# Fitting a helical minibinder to a Spo0A homolog

The starting design is a 78-residue helical minibinder that lays its first two helices against a stage 0 sporulation protein A homolog from Eubacteriales. All structures and binding effects described here are inferred by computation, and none has been observed experimentally.

Target sequence: MKKILLIDDNDTYTWCLQKYLQHRGYPVKTACTLKEARAAIQEEIPLVVCCDLDLPDGSGMDFLDEVRATDKEMPFILASCHDKDDYEQEAKRRGVTLCMDKMKGLLLQDKLVEYAYRQLSGEKKKTLTGRGFRALSCITD

Starting binder: MTLDELIKAVRDKYDDDLEPLYKIAELYQIFGGNPEFQEELAKILEEMLANNFDDKELDKVFDKFDKLYEKYEKKMKQ

Backbone model:
Amino acid sequence: MKKILLIDDNDTYTWCLQKYLQHRGYPVKTACTLKEARAAIQEEIPLVVCCDLDLPDGSGMDFLDEVRATDKEMPFILASCHDKDDYEQEAKRRGVTLCMDKMKGLLLQDKLVEYAYRQLSGEKKKTLTGRGFRALSCITD
Amino acid sequence: MTLDELIKAVRDKYDDDLEPLYKIAELYQIFGGNPEFQEELAKILEEMLANNFDDKELDKVFDKFDKLYEKYEKKMKQ
Repeated sequence: MKKILLIDDNDTYTWCLQKYLQHRGYPVKTACTLKEARAAIQEEIPLVVCCDLDLPDGSGMDFLDEVRATDKEMPFILASCHDKDDYEQEAKRRGVTLCMDKMKGLLLQDKLVEYAYRQLSGEKKKTLTGRGFRALSCITD
Repeated sequence: MTLDELIKAVRDKYDDDLEPLYKIAELYQIFGGNPEFQEELAKILEEMLANNFDDKELDKVFDKFDKLYEKYEKKMKQ
């Protein structure tokens, strides 16, 4: 079963985010290094990637390049405690799906759920007739 | 201890699948970027580490988590 892939070396942050997503019914796989992340992607294509900007063995920005060399459509979110304005333009040039701040309410969590939901149901929906796609449920927690 | 270290210590002391642990994770994800919130949650976790709460005493911790959630939810929505 495809999973949300969280790539972050902060154990507490990752555990909290994983528990939050799992409690909402989304399966999660974690990696605390880029080496582990590469292995995870080779094993199974994720629903969405959430990758920290800085990992012990490299940059999430460079990992974005690696993924985009072979998969231009995989949802890939770069997340950081730094202001996204500091890196967003470069990330866009490299084909990031979205840049998000890690600790600003549920904004990141809402986007992770949104992309995971699209992948689980969205093979048949390139258009959302009626525009009712964005459910309220993930916002009211 | 930092909030992150306190959460890790609580995870090690109590069963990872208990409802207080899910509440901690949820609060952290929603409000963890707020320094005032971090201090308030840290105090509750320090209490959990200083004591060996049984199931009944954990109910009192739930009350504290619920009040913390209500306090910061109102700040977020206003």

On binder helix 1, Asp4 hydrogen-bonds to target Thr12 through a backbone contact, Ile7 rests against Thr12, Trp15 and Cys16, and Lys8 and Arg11 form salt bridges with target Asp11. In the following loop, binder Asp17 pairs with target Lys19.

Binder helix 2 continues along the same target helix. Its Tyr22, Ala25, Glu26, Tyr28 and Gln29 cover the stretch from target Thr12 to Arg24, while Ile30 reaches across to target Leu106.

Each candidate is compared with the parent, the best design up to that point. Mutations always refer to the binder.

## 1. Ile7→Met/Leu21→Arg/Tyr22→Asn/Gln29→Glu

This candidate is predicted to bind far more weakly, and it cannot be placed reliably on the target. In the parent, Ile7 and Leu21 touch target Trp15, Tyr22 lies against Lys19 and His23, and Gln29 sits among Cys16, Leu17 and Tyr20. Adding charges beside these largely nonpolar surfaces while removing an aromatic ring is plausibly costly, though no single mutation can be blamed.

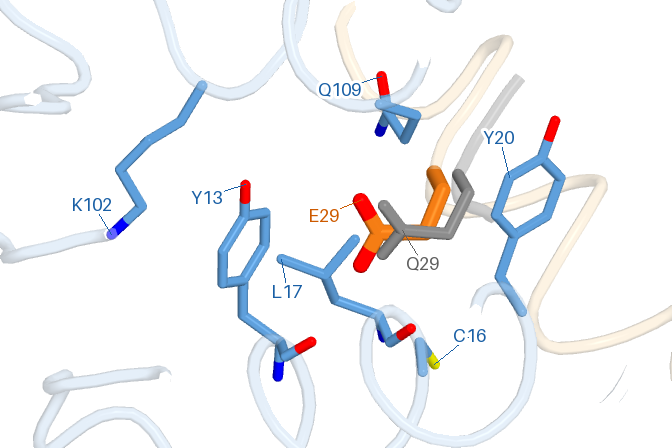
Gln29→Glu laid onto the parent's pose near target Cys16, Leu17, Tyr20 and Gln109, with the old side chain gray, the new one orange and target residues blue. Dashes in these pictures mark polar contacts in a single prediction; the text follows the consensus of the predictions, so the two can differ.

## 2. Ile30→Lys/Gly32→Met

Predicted binding is reduced. Lys30 keeps isoleucine's contact with target Leu106, and Met32 reaches Tyr13 and Met103, where glycine only grazed Met103. However, binder Gln29 loses its hydrogen bond to target Gln109. Leaving that amide without its partner may outweigh the added packing.

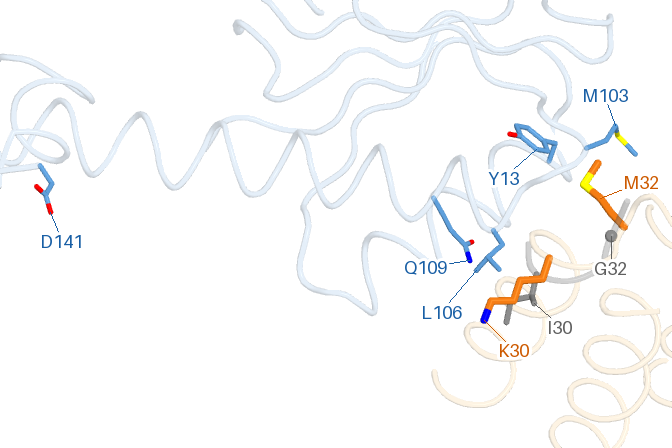
Ile30→Lys/Gly32→Met with target Tyr13, Met103, Leu106 and Gln109.

## 3. Asp16→Glu/Ala25→Met/Glu26→Phe/Gln29→His

These mutations are predicted to weaken binding sharply, and no dependable pose emerges. The parent's Asp16 touches target Trp15, and its small Ala25 fits against Cys16 and Lys19, where methionine may be too large. Phe26 cannot keep glutamate's salt bridge to target Arg24, and His29 puts a rigid ring where glutamine reached Gln109. Any of these could contribute.

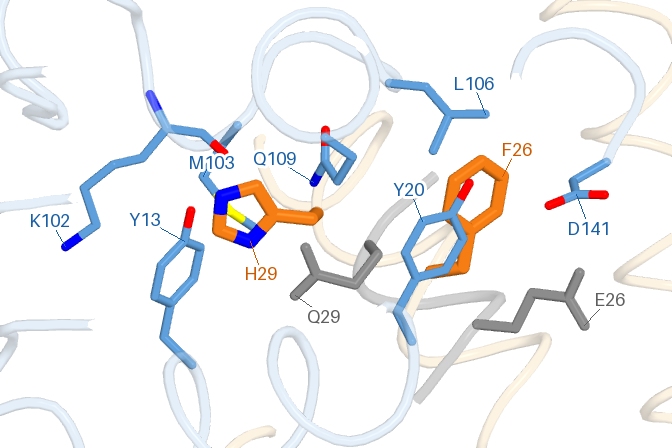
Gln29→His/Glu26→Phe laid onto the parent's pose near target Tyr13, Tyr20, Leu106 and Gln109.

## 4. Arg11→His/Asp16→Glu/Glu26→Arg/Met76→Leu

A much weaker binder is expected, and its position on the target is uncertain. Histidine is shorter than Arg11 and mostly neutral, so it is a poor substitute in the salt bridge to target Asp11. Arg26 brings a positive charge to the spot where glutamate paired with target Arg24. The other changes, beside target Trp15 and Gly105, are chemically milder.

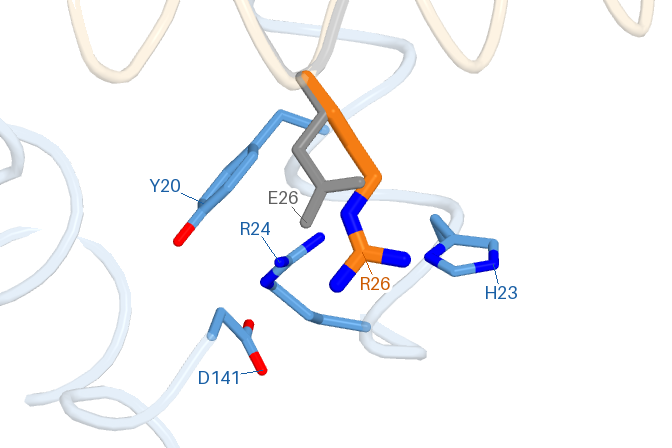
Glu26→Arg laid onto the parent's pose beside target Tyr20, His23 and Arg24.

## 5. Arg11→Leu/Met76→Ser

Predicted binding is again greatly reduced, with no trustworthy pose. In the parent, Arg11 both pairs with target Asp11 and lies against Trp15, and leucine could supply only the nonpolar part of that role. Met76, on helix 4, merely brushes target Gly105, so losing the arginine is the likelier cause.

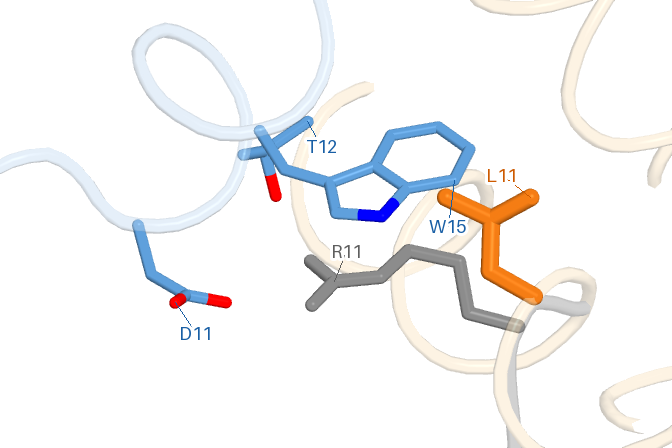
Arg11→Leu laid onto the parent's pose with target Asp11, Thr12 and Trp15.

## 6. Lys8→Asn/Glu26→Arg

This pair is predicted to weaken binding greatly, leaving the binding mode unresolved. Both original residues form salt bridges, Lys8 with target Asp11 and Glu26 with target Arg24. Asparagine removes one charge and arginine reverses the other, which probably spoils the electrostatic match at both ends of the site.

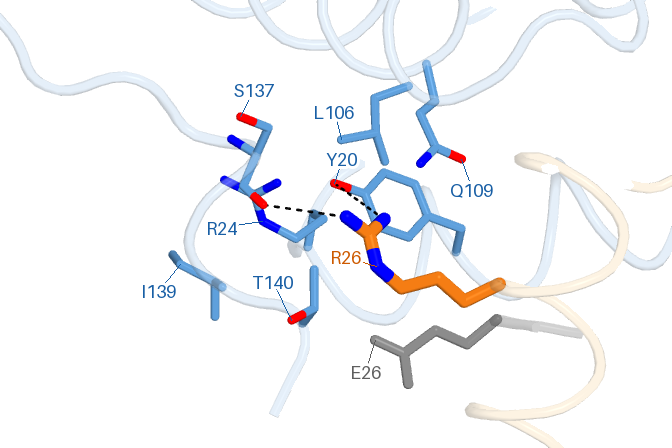
Glu26→Arg with target Tyr20, Arg24, Leu106 and Gln109.

## 7. Ala25→Val/Tyr28→Arg

The candidate is expected to be a far weaker binder and has no well-defined pose. The parent's Tyr28 spreads its ring over target Thr12, Tyr13 and Cys16, a patch that a flexible, charged arginine may cover poorly. Valine also adds a branch where Ala25 sits close to Cys16, and it favors helices less than alanine does.

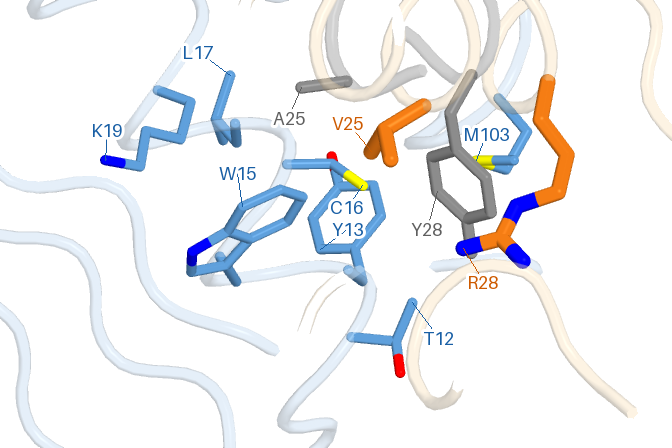
Ala25→Val/Tyr28→Arg laid onto the parent's pose near target Thr12, Tyr13, Cys16 and Lys19.

## 8. Arg11→Tyr/Asp16→His

Predicted binding falls steeply, and the model cannot settle on a placement. Both original residues touch target Trp15. Aromatic replacements could in principle stack against it, but tyrosine cannot form arginine's salt bridge to target Asp11, which may matter more.

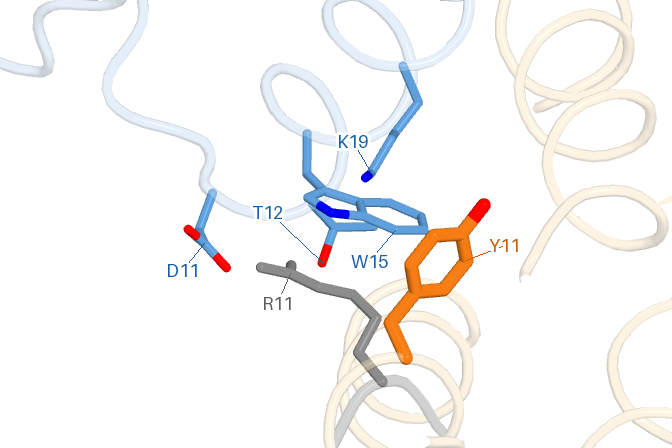
Arg11→Tyr laid onto the parent's pose near target Asp11, Trp15 and Lys19.

## 9. Gln29→Ile/Ile30→Lys/Asn51→Pro/Met76→Leu

Predicted binding is improved, and this candidate becomes the parent. Ile29 gives up the hydrogen bond to target Gln109 and nestles against Tyr13, Cys16, Leu17 and Gln109 itself. A hydrophobic side chain plausibly suits this mostly nonpolar hollow better than an amide.

Lys30 keeps the contact with target Leu106 and adds Tyr20, although its charge comes close to Arg24. Pro51 lies in a loop away from the target, and Leu76 only skims target Gly105, as methionine did. All four mutations carry forward, with their individual contributions unresolved.

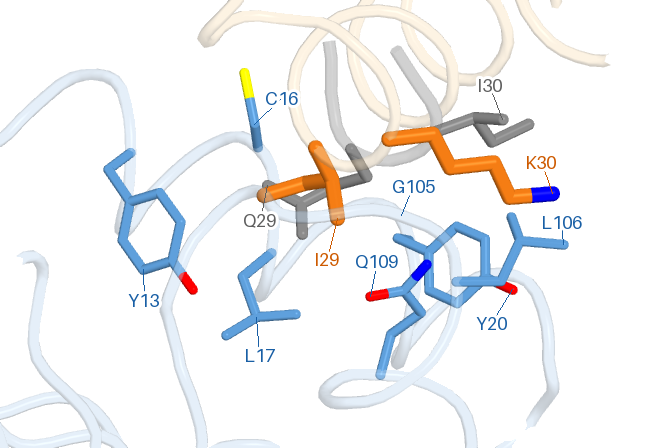
Gln29→Ile/Ile30→Lys among target Tyr13, Cys16, Leu17, Tyr20, Leu106 and Gln109.

## 10. Gly32→Met/Asp63→Lys

This candidate is predicted to bind more tightly, and it takes over as the parent with both mutations. Met32 extends from the loop after helix 2 to target Tyr13 and Met103, filling space that glycine left open. Lys63, like the aspartate before it, makes no lasting target contact, so methionine is the more obvious explanation.

Met32 made the same contacts in candidate 2, where predicted binding fell. One possible difference is that position 29 now has no side-chain hydrogen bond to lose.

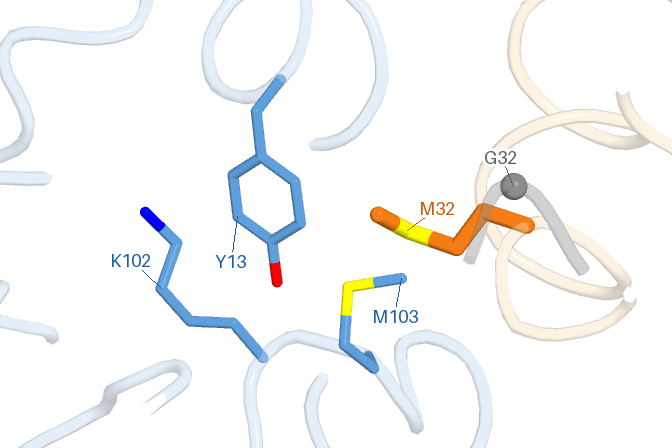
Gly32→Met beside target Tyr13, Lys102 and Met103.

## 11. Leu21→Glu/Ala25→Ile/Met32→Tyr/Gly33→Ala

Predicted binding is greatly reduced. Glu21 loses leucine's light touch on target Trp15. Tyr32 keeps target Tyr13 but loses Met103, which Ala33 now contacts. Ile25 meets target Cys16 just as alanine did, while binder Ile7 loses both Trp15 and Cys16. The extra bulk at position 25 may be pushing helix 1 away.

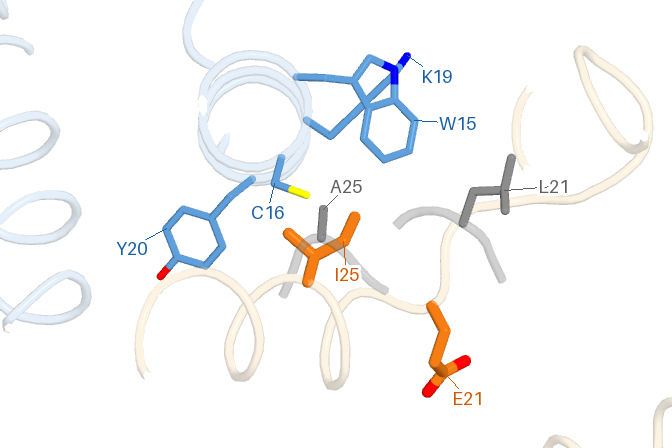
Ala25→Ile/Leu21→Glu near target Trp15, Cys16, Lys19 and Tyr20.

## 12. Glu46→Met/Asp55→Lys

Predicted binding is essentially unchanged, so the parent stays. These positions, on helices 3 and 4, have no persistent contact with the target before or after mutation, which probably explains why even a charge reversal is tolerated.

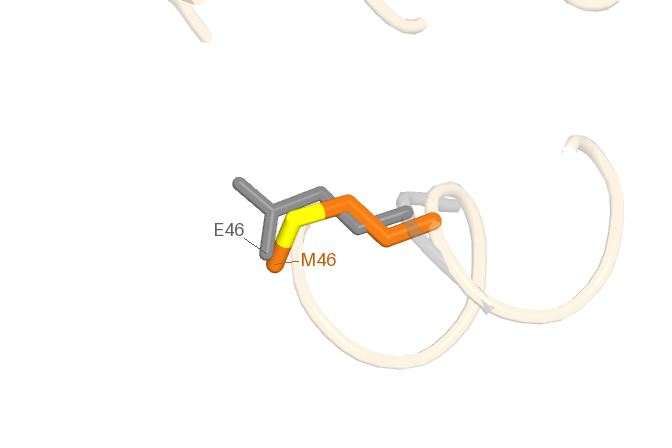
Glu46→Met, with no target residue close enough to be drawn.

## 13. Asp16→Gln/Glu26→Tyr/Ile29→Phe/Met32→Leu

This set is predicted to weaken binding substantially, and the binder shifts on the target. Phe29 gains target Tyr13 but loses Tyr20, Gly105 and the backbone hydrogen bond to Leu106 that Ile29 makes in the current parent. Leu32 loses Tyr13, Gln16 loses aspartate's faint contacts with Trp15 and Lys19, and binder Asp4 no longer hydrogen-bonds to Thr12.

Tyr26 keeps target Tyr20 and adds Leu106 and Thr140, while binder Tyr22 and Tyr69 pick up target Leu136 and Ile139. These new contacts near the target's C-terminus apparently cannot make up for the disturbed fit.

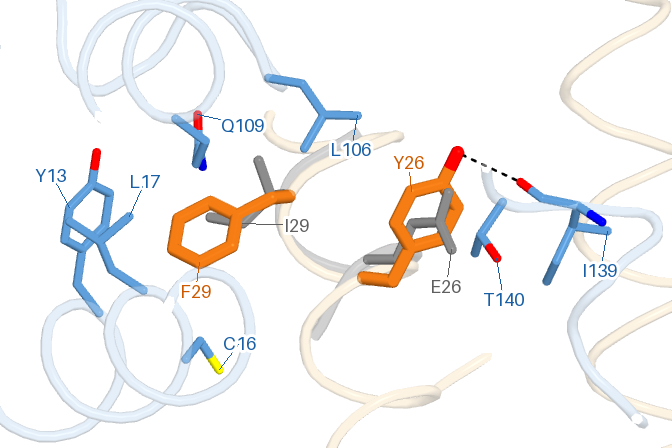
Ile29→Phe/Glu26→Tyr, with the parent laid onto the new pose, near target Tyr13, Cys16, Leu17, Leu106 and Thr140.

## 14. Tyr22→Trp/Ile29→Val

The result is expected to be a weaker binder. Trp22 touches the same target residues as tyrosine, Lys19 and His23. The shorter Val29 keeps Cys16, Leu17, Tyr20 and Gln109 but loses Gly105 and the backbone hydrogen bond to Leu106. Binder Ile7 also slips off target Trp15, suggesting a small disturbance beyond the mutated sites.

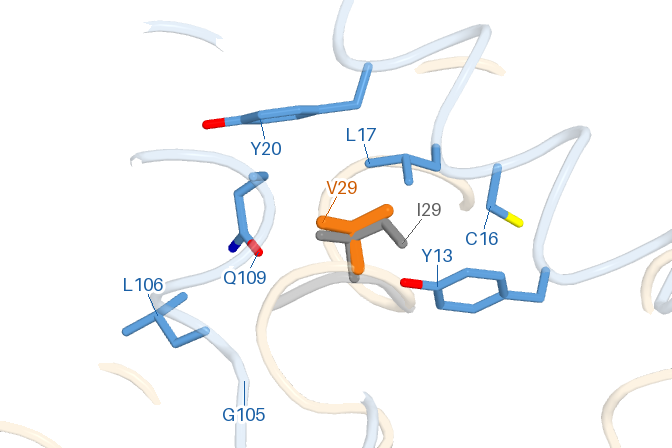
Ile29→Val among target Cys16, Leu17, Tyr20, Gly105 and Leu106.

## 15. Glu19→Phe/Ile29→Val

Predicted binding is about unchanged, and the parent is retained. Val29 loses the same contacts as in candidate 14. Phe19 drops glutamate's marginal contact with target His23, while binder Asp16 gains a salt bridge to target Lys19. Either valine is tolerable and Trp22 was the larger problem before, or the new salt bridge offsets its cost.

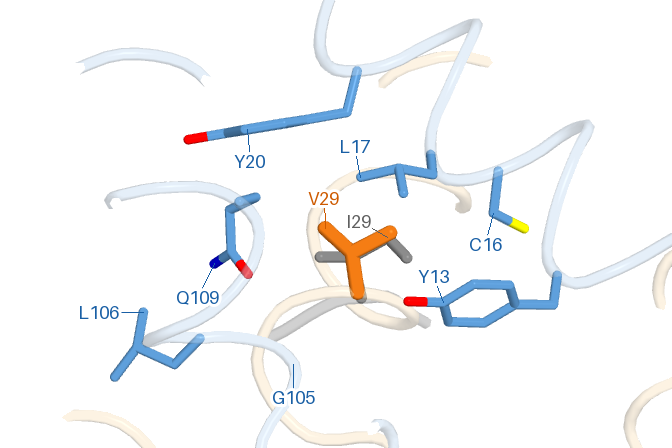
Ile29→Val with target Leu17, Tyr20, Gly105, Leu106 and Gln109.

## 16. Arg11→Lys/Met32→Val

These two mutations are predicted to weaken binding greatly. Lys11 still lies against target Trp15 but, despite its positive charge, no longer pairs with Asp11. Arginine's reach and broad guanidinium group may be needed to do both. Val32 keeps target Met103 but falls short of Tyr13, and binder Asp4 loses its hydrogen bond to Thr12. Either substitution could drive the decline.

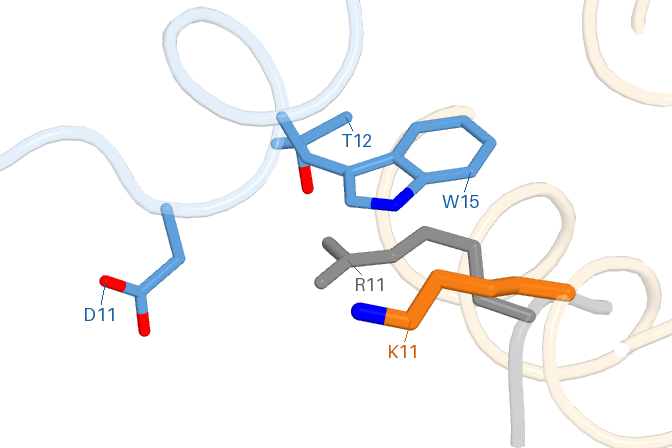
Arg11→Lys beside target Asp11, Thr12 and Trp15.

## 17. Asp17→Asn/Tyr28→His

This candidate is predicted to bind much more weakly. Neutral Asn17 turns the salt bridge with target Lys19 into a glancing contact. The smaller ring of His28 keeps Cys16 but loses Thr12 and Tyr13. Similar shape seems insufficient when charge or surface coverage is lost.

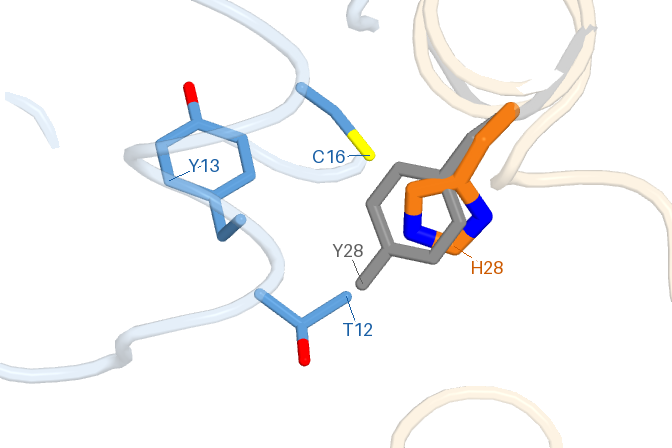
Tyr28→His with target Thr12, Tyr13 and Cys16.

## What this target wants from a binder

The best design is candidate 10, carrying Gln29→Ile/Ile30→Lys/Gly32→Met/Asn51→Pro/Asp63→Lys/Met76→Leu. It is predicted to bind far more tightly than the starting design, with a confidently modelled interface.

Final binder: MTLDELIKAVRDKYDDDLEPLYKIAELYIKFMGNPEFQEELAKILEEMLAPNFDDKELDKVFKKFDKLYEKYEKKLKQ

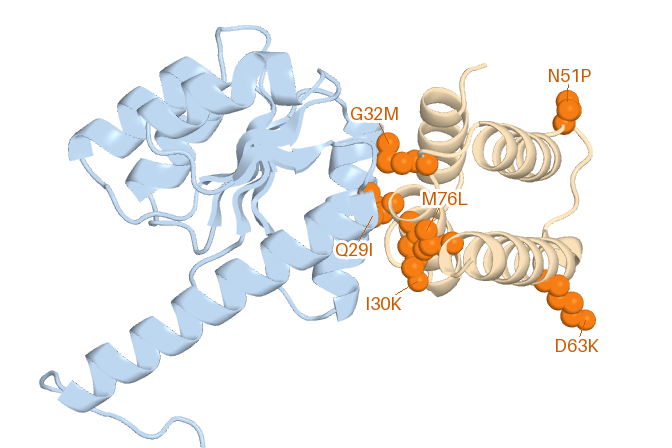
The final complex, with the target pale blue, the binder pale orange and the side chains that differ from the start as orange spheres.

Because mutations always came in groups, these preferences are inferred from patterns across candidates. The predictions favor a nonpolar center around target Cys16, supplied by binder Ile7, a small Ala25, a broad Tyr28 ring and a branched aliphatic residue at 29, with isoleucine the best supported. Beside it, they favor a long, flexible Met32 spanning target Tyr13 and Met103. Lys30 is accommodated against target Leu106, while Tyr22 covers Lys19 and His23 and Glu26 lies against Tyr20.

Around the rim, the predictions favor matched polar groups: binder Lys8 and especially Arg11 for target Asp11, binder Asp17 for target Lys19, and the hydrogen bond from binder Asp4 to target Thr12.

They argue against replacing Arg11 or Tyr28, enlarging Ala25, putting a ring or a charge at 29, swapping Met32 for a branched or aromatic residue, and placing arginine at 26 near target Arg24. Every candidate containing one of those changes is predicted to bind much more weakly than its parent.